The target was a transcriptional regulator from Pseudomonadota, or possibly one domain of it.

Target sequence: MKLEEAAKQLEALGNPTRLAIYRILIRHGKDGCPVGEIRKKLDIPASTLSHHIGKLVNAGLITQERDSRSLFCKADLTNMDTLMTFLARNCCAEESCFQIAS

Starting minibinder: QTYNADVTVTDNGDGTYTIDIRDGDYSVTVTIDEDDYAELLEDGYTFEDGDNLYAVRLVNGKYFALRIPDVDSLSDDEIDEKLAEFDAAVDAQ

Predicted structure:
């Protein structure tokens, strides 16, 4: 992962609305969540949601998948794993600095 | 009034739709597929073109559009405020 890509993803998550969207999608895992359900859960205006989803997609943090009938969002778990690895890997030269706790 | 642009949406007859937006000297044309149009009908559709953010909604059989100029110079809170005002005004129609 390049530094610029990591910075873009962190900037996209540095917004309460986008972070809330991301956490909803993380809980749904591989199943994803229909856009209409996200809007209802967050109780935010439609155009506001559309804009924030666009920013998360552009940063590579979520994907939109279409079938012939519906559009739904999923968290990109591979990109999240790569971001977390990037942040932790070089933080401590002594390897005693980071223990990733849940 | 918080919708500041004229909008026309054309069914191309092939599963795509063309959105034409005009705000004074600014104009944009974008073609979207049937899935994106379904999103427009339900929750609206937003996109960027140059330094502009456009929002489009259909409410009570009428299309409404907003152009937010110089979007890269605005904070997330300022953009959210403009979009919320647009949604509130359009929902009141």
């Amino acid at each position: 992962m390049k530094l610029e890509e990591a910075a873009k993803q962190l900037e996209a998550l540095g917004n309460p609305t986008r972070l809330a969207i991301y956490r909803i999608l993380i809980r749904h895992g591989k199943d994803g969540c229909p856009v209409g359900e996200i809007r209802k859960k967050l109780d935010i205006p439609a155009s506001t949601l559309s804009h924030h989803i666009g920013k998360l997609v552009n940063a590579g943090l979520i994907t939109q998948e279409r079938d012939s009938r519906s559009l739904f969002c999923k968290a990109d778990l591979t990109n999240m794993d790569t971001l977390m690895t990037f942040l932790a890997r070089n933080c401590c030269a002594e390897e005693s600095c980071f223990q990733i706790a849940s | 009034q918080t919708y500041n642009a004229d909008v026309t949406v054309t069914d191309n007859g092939d599963g795509t739709y063309t959105i034409d937006i005009r705000d004074g000297d600014y104009s944009v044309t974008v073609t979207i597929d049937e899935d994106d149009y379904a999103e427009l009908l339900e929750d609206g559709y937003t996109f960027e073109d140059g330094d502009n953010l456009y929002a489009v909604r259909l409410v009570n059989g009428k299309y409404f559009a907003l152009r937010i100029p110089d979007v890269d110079s605005l904070s997330d809170d300022e953009i959210d405020e403009k979009l919320a005002e647009f949604d509130a005004a359009v929902d009141a129609q």

All structures and binding outcomes here were predicted by computation, and none was measured.

## Variant 1: Y45→F

Y45→F, in the binder's fourth strand, scored about level with the starting design and was not kept. Both rings only grazed target S50, so the tyrosine hydroxyl seemed to contribute little.

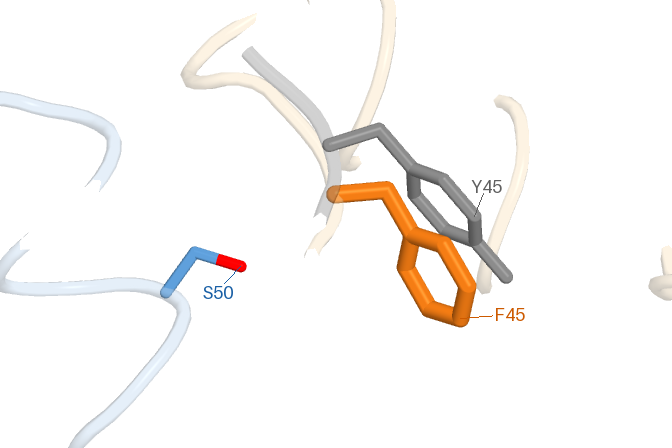
Y45→F beside target S50, with the old side chain in gray, the new one in orange and target residues in blue. Only one of the repeated predictions is pictured each time, with dashes for its possible hydrogen bonds; the text follows the consensus of the predictions, so the two can differ.

## Variant 2: D76→H

D76→H, in the second helix, was predicted to diminish binding and was dropped. The aspartate had made a hydrogen bond to target N15 and a salt bridge to target R18. The variant could not be placed reliably on the target, but histidine lacks the negative charge that pairs with arginine, a likely reason for the decline.

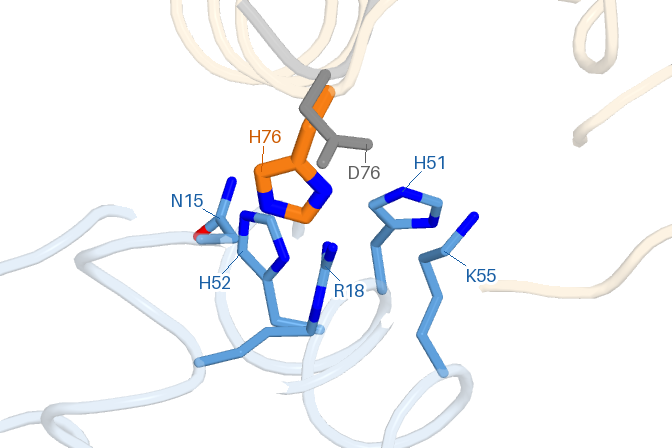
D76→H laid onto the earlier design's pose, near target N15, R18, H51, H52 and K55.

## Variant 3: D43→V

With D43→V, in the first helix, predicted affinity was higher, and this became the best design so far. The aspartate had formed a salt bridge with target R39, whereas valine rested against target V35 and A46. Binder R57 also came to touch target A46, though it now lay near the like charge of target R39. Nonpolar contact here appeared to be worth more than the exposed charge pair.

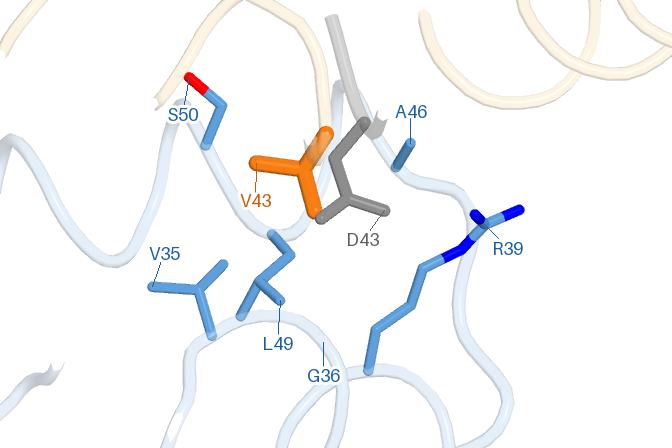
D43→V among target V35, R39, A46, L49 and S50.

## Variant 4: A55→H and R57→V

Together, A55→H and R57→V in the fifth strand scored far below the best design so far, and both were discarded. Binder A55 had only brushed target S47, while binder R57 had lain against target A46 and near target R39. No reliable binding arrangement emerged. Histidine may have crowded the interface, or valine may have been too short to replace the arginine's contact, but the two effects could not be separated.

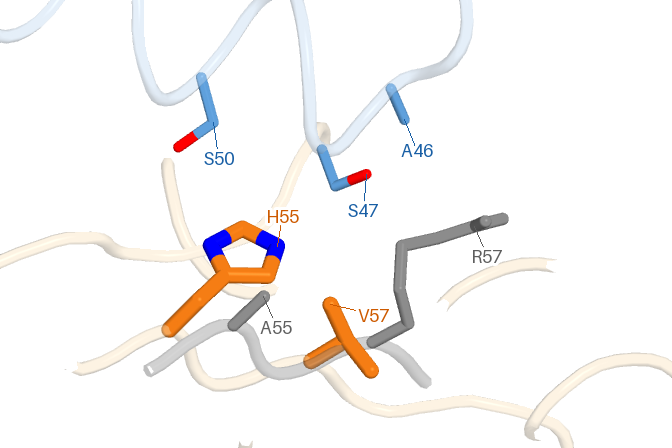
A55→H and R57→V near target A46, S47 and S50.

## Variant 5: D35→N

D35→N, in the first helix, was predicted to boost binding greatly and joined V43 in the best design so far. The aspartate had leaned on target R66, while asparagine lay against target L71. Binder E39 gained a hydrogen bond to target Q64 and binder T46 settled against target S50, although binder V43 lost touch with target A46. The two side chains are nearly the same size, so a neutral amide probably suited the leucine's surroundings better than a charge did.

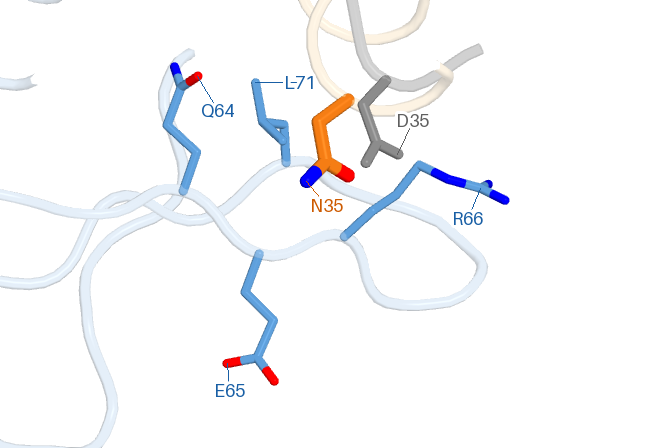
D35→N beside target Q64, E65, R66 and L71.

## Variant 6: N35→D and L83→I

Pairing N35→D with L83→I, in the second helix, was predicted to destabilize the complex severely, and neither was kept. Binder N35 had contacted target L71, and binder L83 had sat against target S47, T48 and H51. The variant's position on the target was too uncertain to read new contacts. Undoing the previous large gain could by itself account for the drop, leaving the effect of isoleucine unknown.

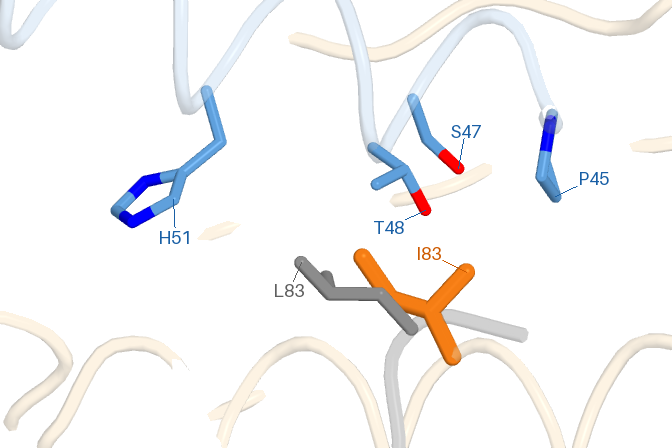
L83→I near target P45, S47, T48 and H51.

## Variant 7: N35→D and E42→F

Predicted affinity was much lower with N35→D and E42→F, both in the first helix, so the pair was set aside. Binder D35 formed a salt bridge with target R66 in place of the contact with target L71. Binder E42 had touched target V35 and hydrogen-bonded to the backbone of target L71; phenylalanine covered target V35, S70 and L71 but lost that bond. The contacts that binder E39 and T46 had gained in variant 5 also disappeared. The returning aspartate may again have been enough to explain the result, despite its salt bridge.

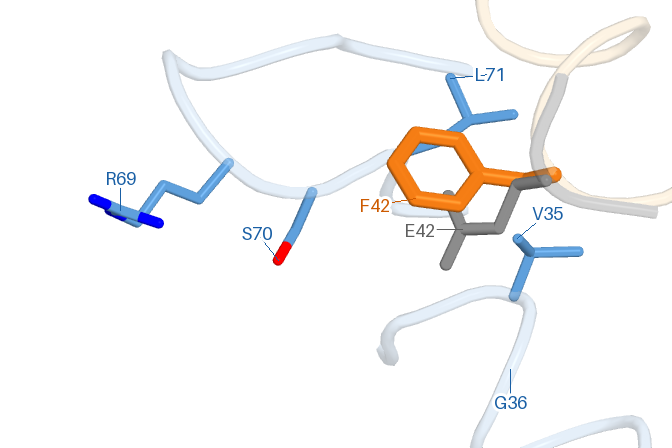
E42→F among target V35, G36, R69, S70 and L71.

## Variant 8: D80→N

The second-helix mutation D80→N scored below the best design so far and was not retained. Both side chains hydrogen-bonded to target H52, and binder E34 even gained a contact with target R66, so the contacts did not explain the decline. A charged carboxylate may simply be a better partner for this histidine than a neutral amide.

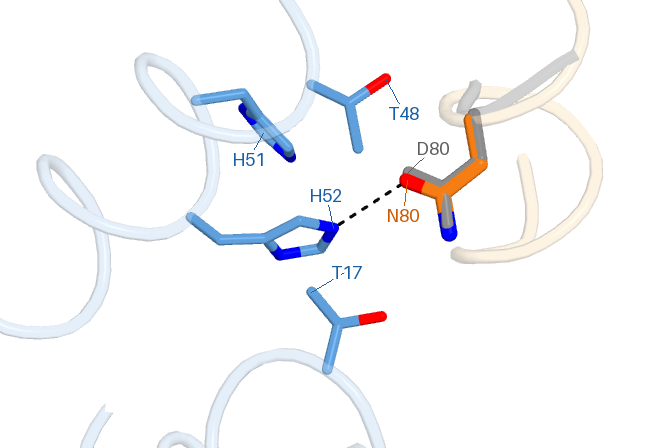
D80→N near target T17, T48, H51 and H52.

## Variant 9: V43→A and E48→K

V43→A in the first helix, combined with E48→K in the fourth strand, was predicted to diminish binding sharply, and both were dropped. Valine had rested on target V35, which alanine hardly reached. Binder E48 had formed a salt bridge with target K55, whereas lysine found no stable partner. Binder D76 paired with target K55 instead, but binder N35 lost target L71 and binder T46 lost its close fit against target S50. The smaller nonpolar side chain and the reversed charge were both plausible causes.

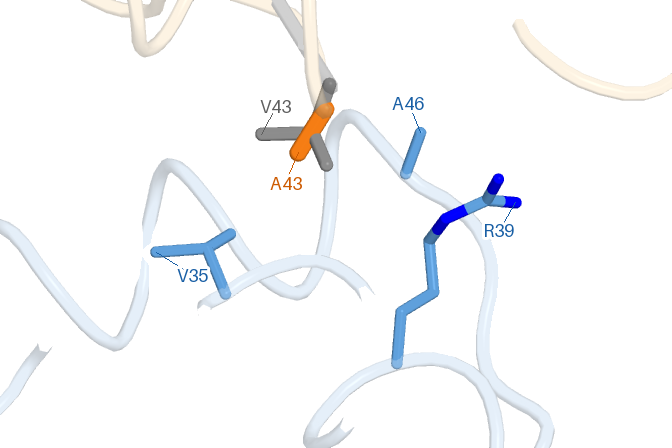
V43→A beside target V35, R39 and A46.

## Variant 10: T46→S and L83→I

The variant carrying T46→S, in the fourth strand, and L83→I scored far below the best design so far and was discarded. Serine kept the threonine's backbone hydrogen bond to target S50 and its contact with target H51, but lost the other hydrogen bond and the packing with S50. Isoleucine touched target S47, T48 and H51, as leucine had. Binder V43 regained target A46, while binder D87 lost some contact with it. The missing threonine methyl may have mattered, though isoleucine's different branching could also have disturbed the fit.

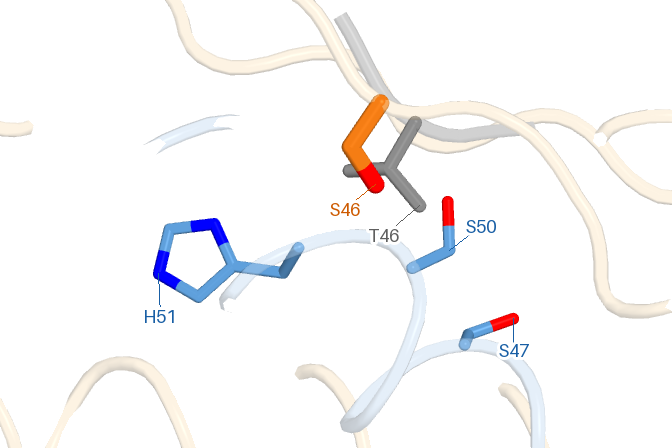
T46→S beside target S47, S50 and H51.

## Variant 11: E39→M and G44→A

E39→M in the first helix and G44→A in the following loop were together predicted to stabilize the complex, and both entered the best design so far. Glutamate had hydrogen-bonded to target S50 and Q64 and touched target L71. Methionine gave up those bonds and nestled among target V35, S50, I53 and L71, a mostly hydrophobic patch suited to its flexible, nonpolar chain.

Glycine had only skimmed target S50, whereas alanine met target A46 and S47 and made a backbone hydrogen bond to S50. Binder E42 also reached target S70 and binder V43 reached target A46, while binder T46 lost a hydrogen bond to target S50. Better packing probably outweighed the lost bonds, but neither mutation was tested alone.

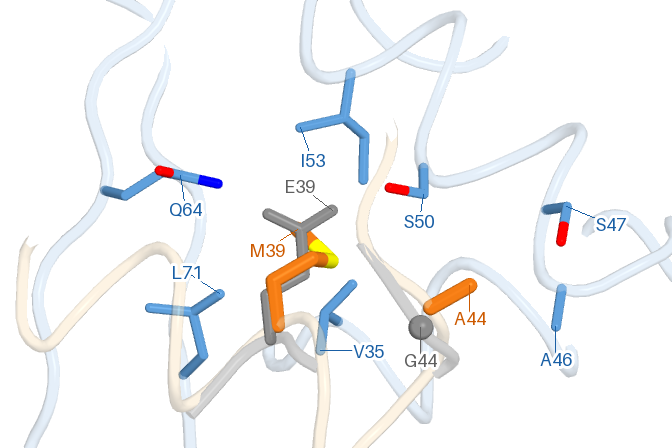
E39→M and G44→A among target V35, A46, S47, S50, I53, Q64 and L71.

## Variant 12: A84→I

Predicted affinity was essentially unchanged by A84→I, in the second helix, so alanine stayed. Despite its extra bulk, isoleucine remained just as marginally in contact with target P45 and T48, suggesting a position at the rim of the interface.

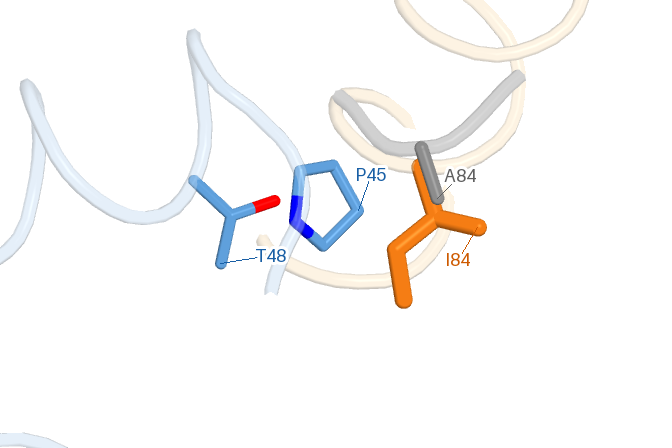
A84→I near target P45 and T48.

## Variant 13: A44→S

A44→S, in the loop, scored on a par with the best design so far and was not adopted. Serine preserved the alanine's contacts with target A46, S47 and S50 and added a hydrogen bond to S47. Binder T46 meanwhile traded packing against target S50 for a hydrogen bond to it. The new bonds may have done little more than replace bonds to water.

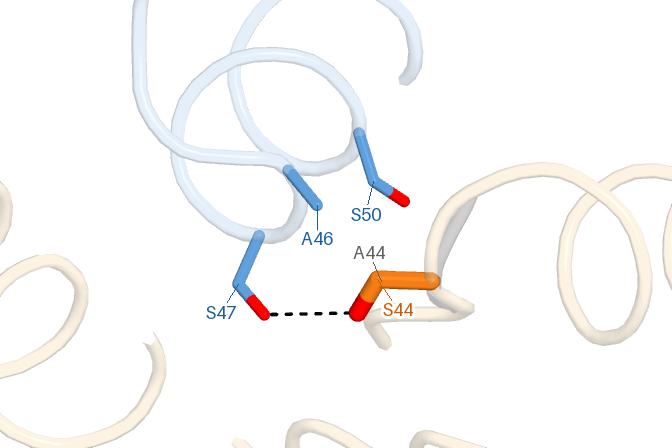
A44→S beside target A46, S47 and S50.

## Variant 14: L53→V

Shortening a fifth-strand side chain with L53→V was predicted to leave binding much as it was, and leucine remained. Leucine had lain against target H51, which valine only just reached. Binder T46 gained hydrogen bonds to target S50 and the backbone of target S47, while losing one to the backbone of target H51. Either the leucine contact was minor or this rearrangement made up for it.

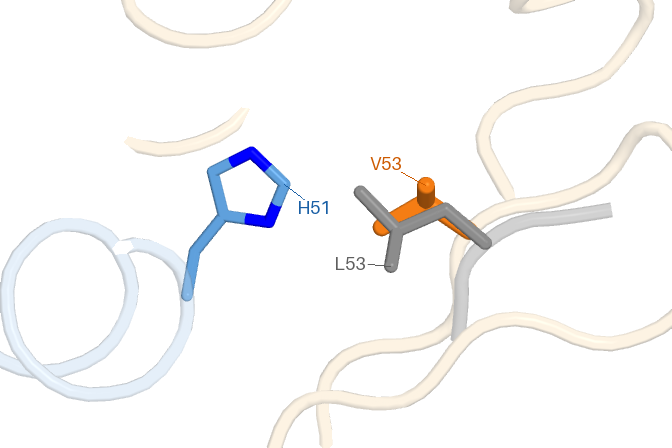
L53→V beside target H51.

## Variant 15: D87→S

D87→S, in the second helix, was predicted to destabilize the complex markedly and was dropped. The aspartate had sat against target P45, A46 and S47, hydrogen-bonding to the backbone of the last two and to the S47 side chain. Serine kept only the P45 contact. Binder A38 and E42 also lost touch with target R66 and S70, respectively, though binder V43 reached target R39.

Target A46 and S47 begin a helix, where exposed backbone NH groups favor a negatively charged acceptor. The aspartate probably capped this helix in a way that the shorter, neutral serine could not.

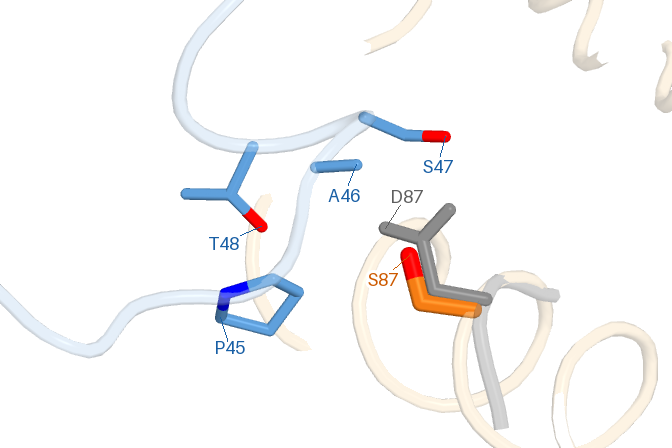
D87→S near target P45, A46, S47 and T48.

## Variant 16: D76→E

With D76→E, predicted affinity held about steady, and the aspartate was retained. Glutamate reproduced both the hydrogen bond to target N15 and the salt bridge to target R18. Taken with the histidine result, this suggested that negative charge mattered more here than exact length.

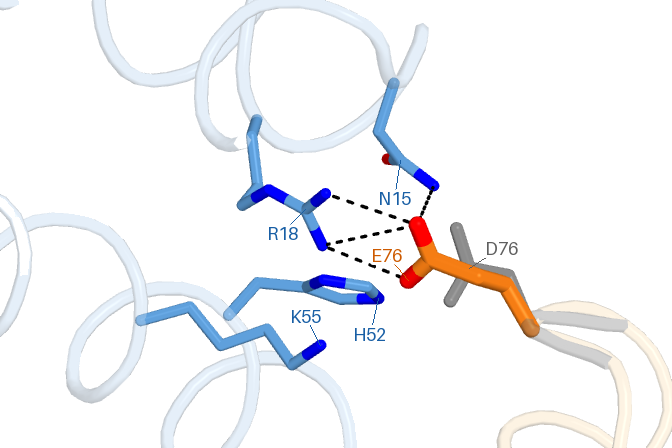
D76→E near target N15, R18, H52 and K55.

## Variant 17: N35→Q

N35→Q scored about the same as the best design so far and was not carried forward. By this stage, asparagine touched target Q64 and L71 and hydrogen-bonded to the Q64 backbone. Glutamine kept only the L71 contact, which supported the idea that a neutral side chain against this leucine was the useful feature.

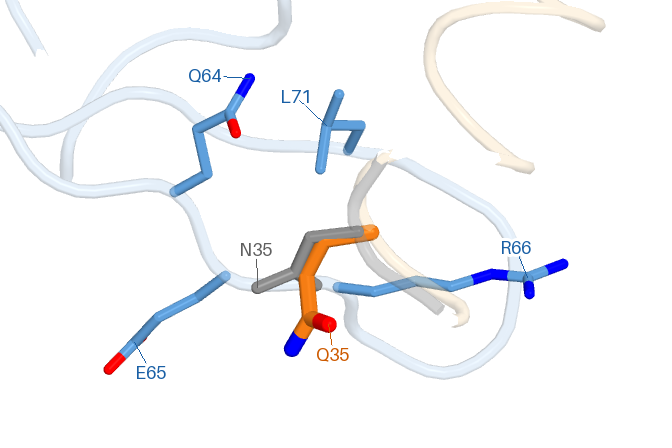
N35→Q beside target Q64, E65, R66 and L71.

## Final design and target preferences

The overall best was variant 11, carrying D35→N, E39→M, D43→V and G44→A. It scored far above the starting design, and its interface was predicted with confidence.

Final minibinder: QTYNADVTVTDNGDGTYTIDIRDGDYSVTVTIDENDYAMLLEVAYTFEDGDNLYAVRLVNGKYFALRIPDVDSLSDDEIDEKLAEFDAAVDAQ

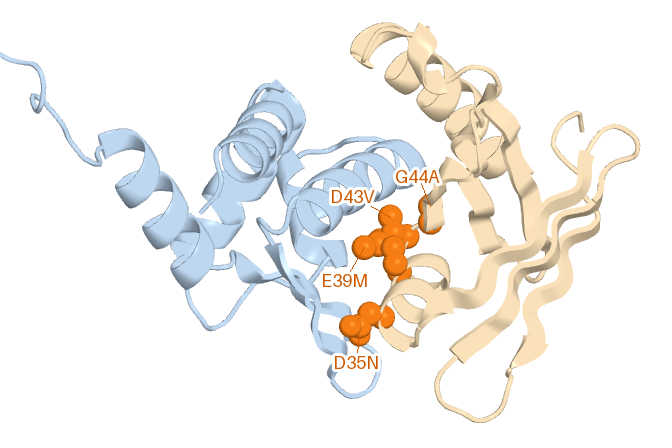
The final complex, with the target in pale blue, the binder in pale orange and the side chains that differ from the start as orange spheres.

Along the binder's first helix, the predictions favored neutral side chains facing target V35, A46, I53 and L71: an amide at 35, valine at 43, and methionine at 39 together with alanine in the loop at 44, where serine did equally well. Aspartate at 35 or 43 was disfavored even when it could form a salt bridge.

Along the second helix, they favored acids: aspartate or glutamate at 76 for target N15 and R18, aspartate at 80 for target H52, and aspartate at 87 for the helix start at target A46 and S47. Replacing any of these with an uncharged residue lowered predicted affinity, most of all at 87.

Binder T46 and L83 held the middle of the interface, around target S47, S50 and H51. The predictions favored leaving them alone, along with binder E42, E48, A55 and R57, although all of these were changed only in pairs of mutations. Binder positions 45, 53 and 84 tolerated the substitutions tried but offered no predicted gain.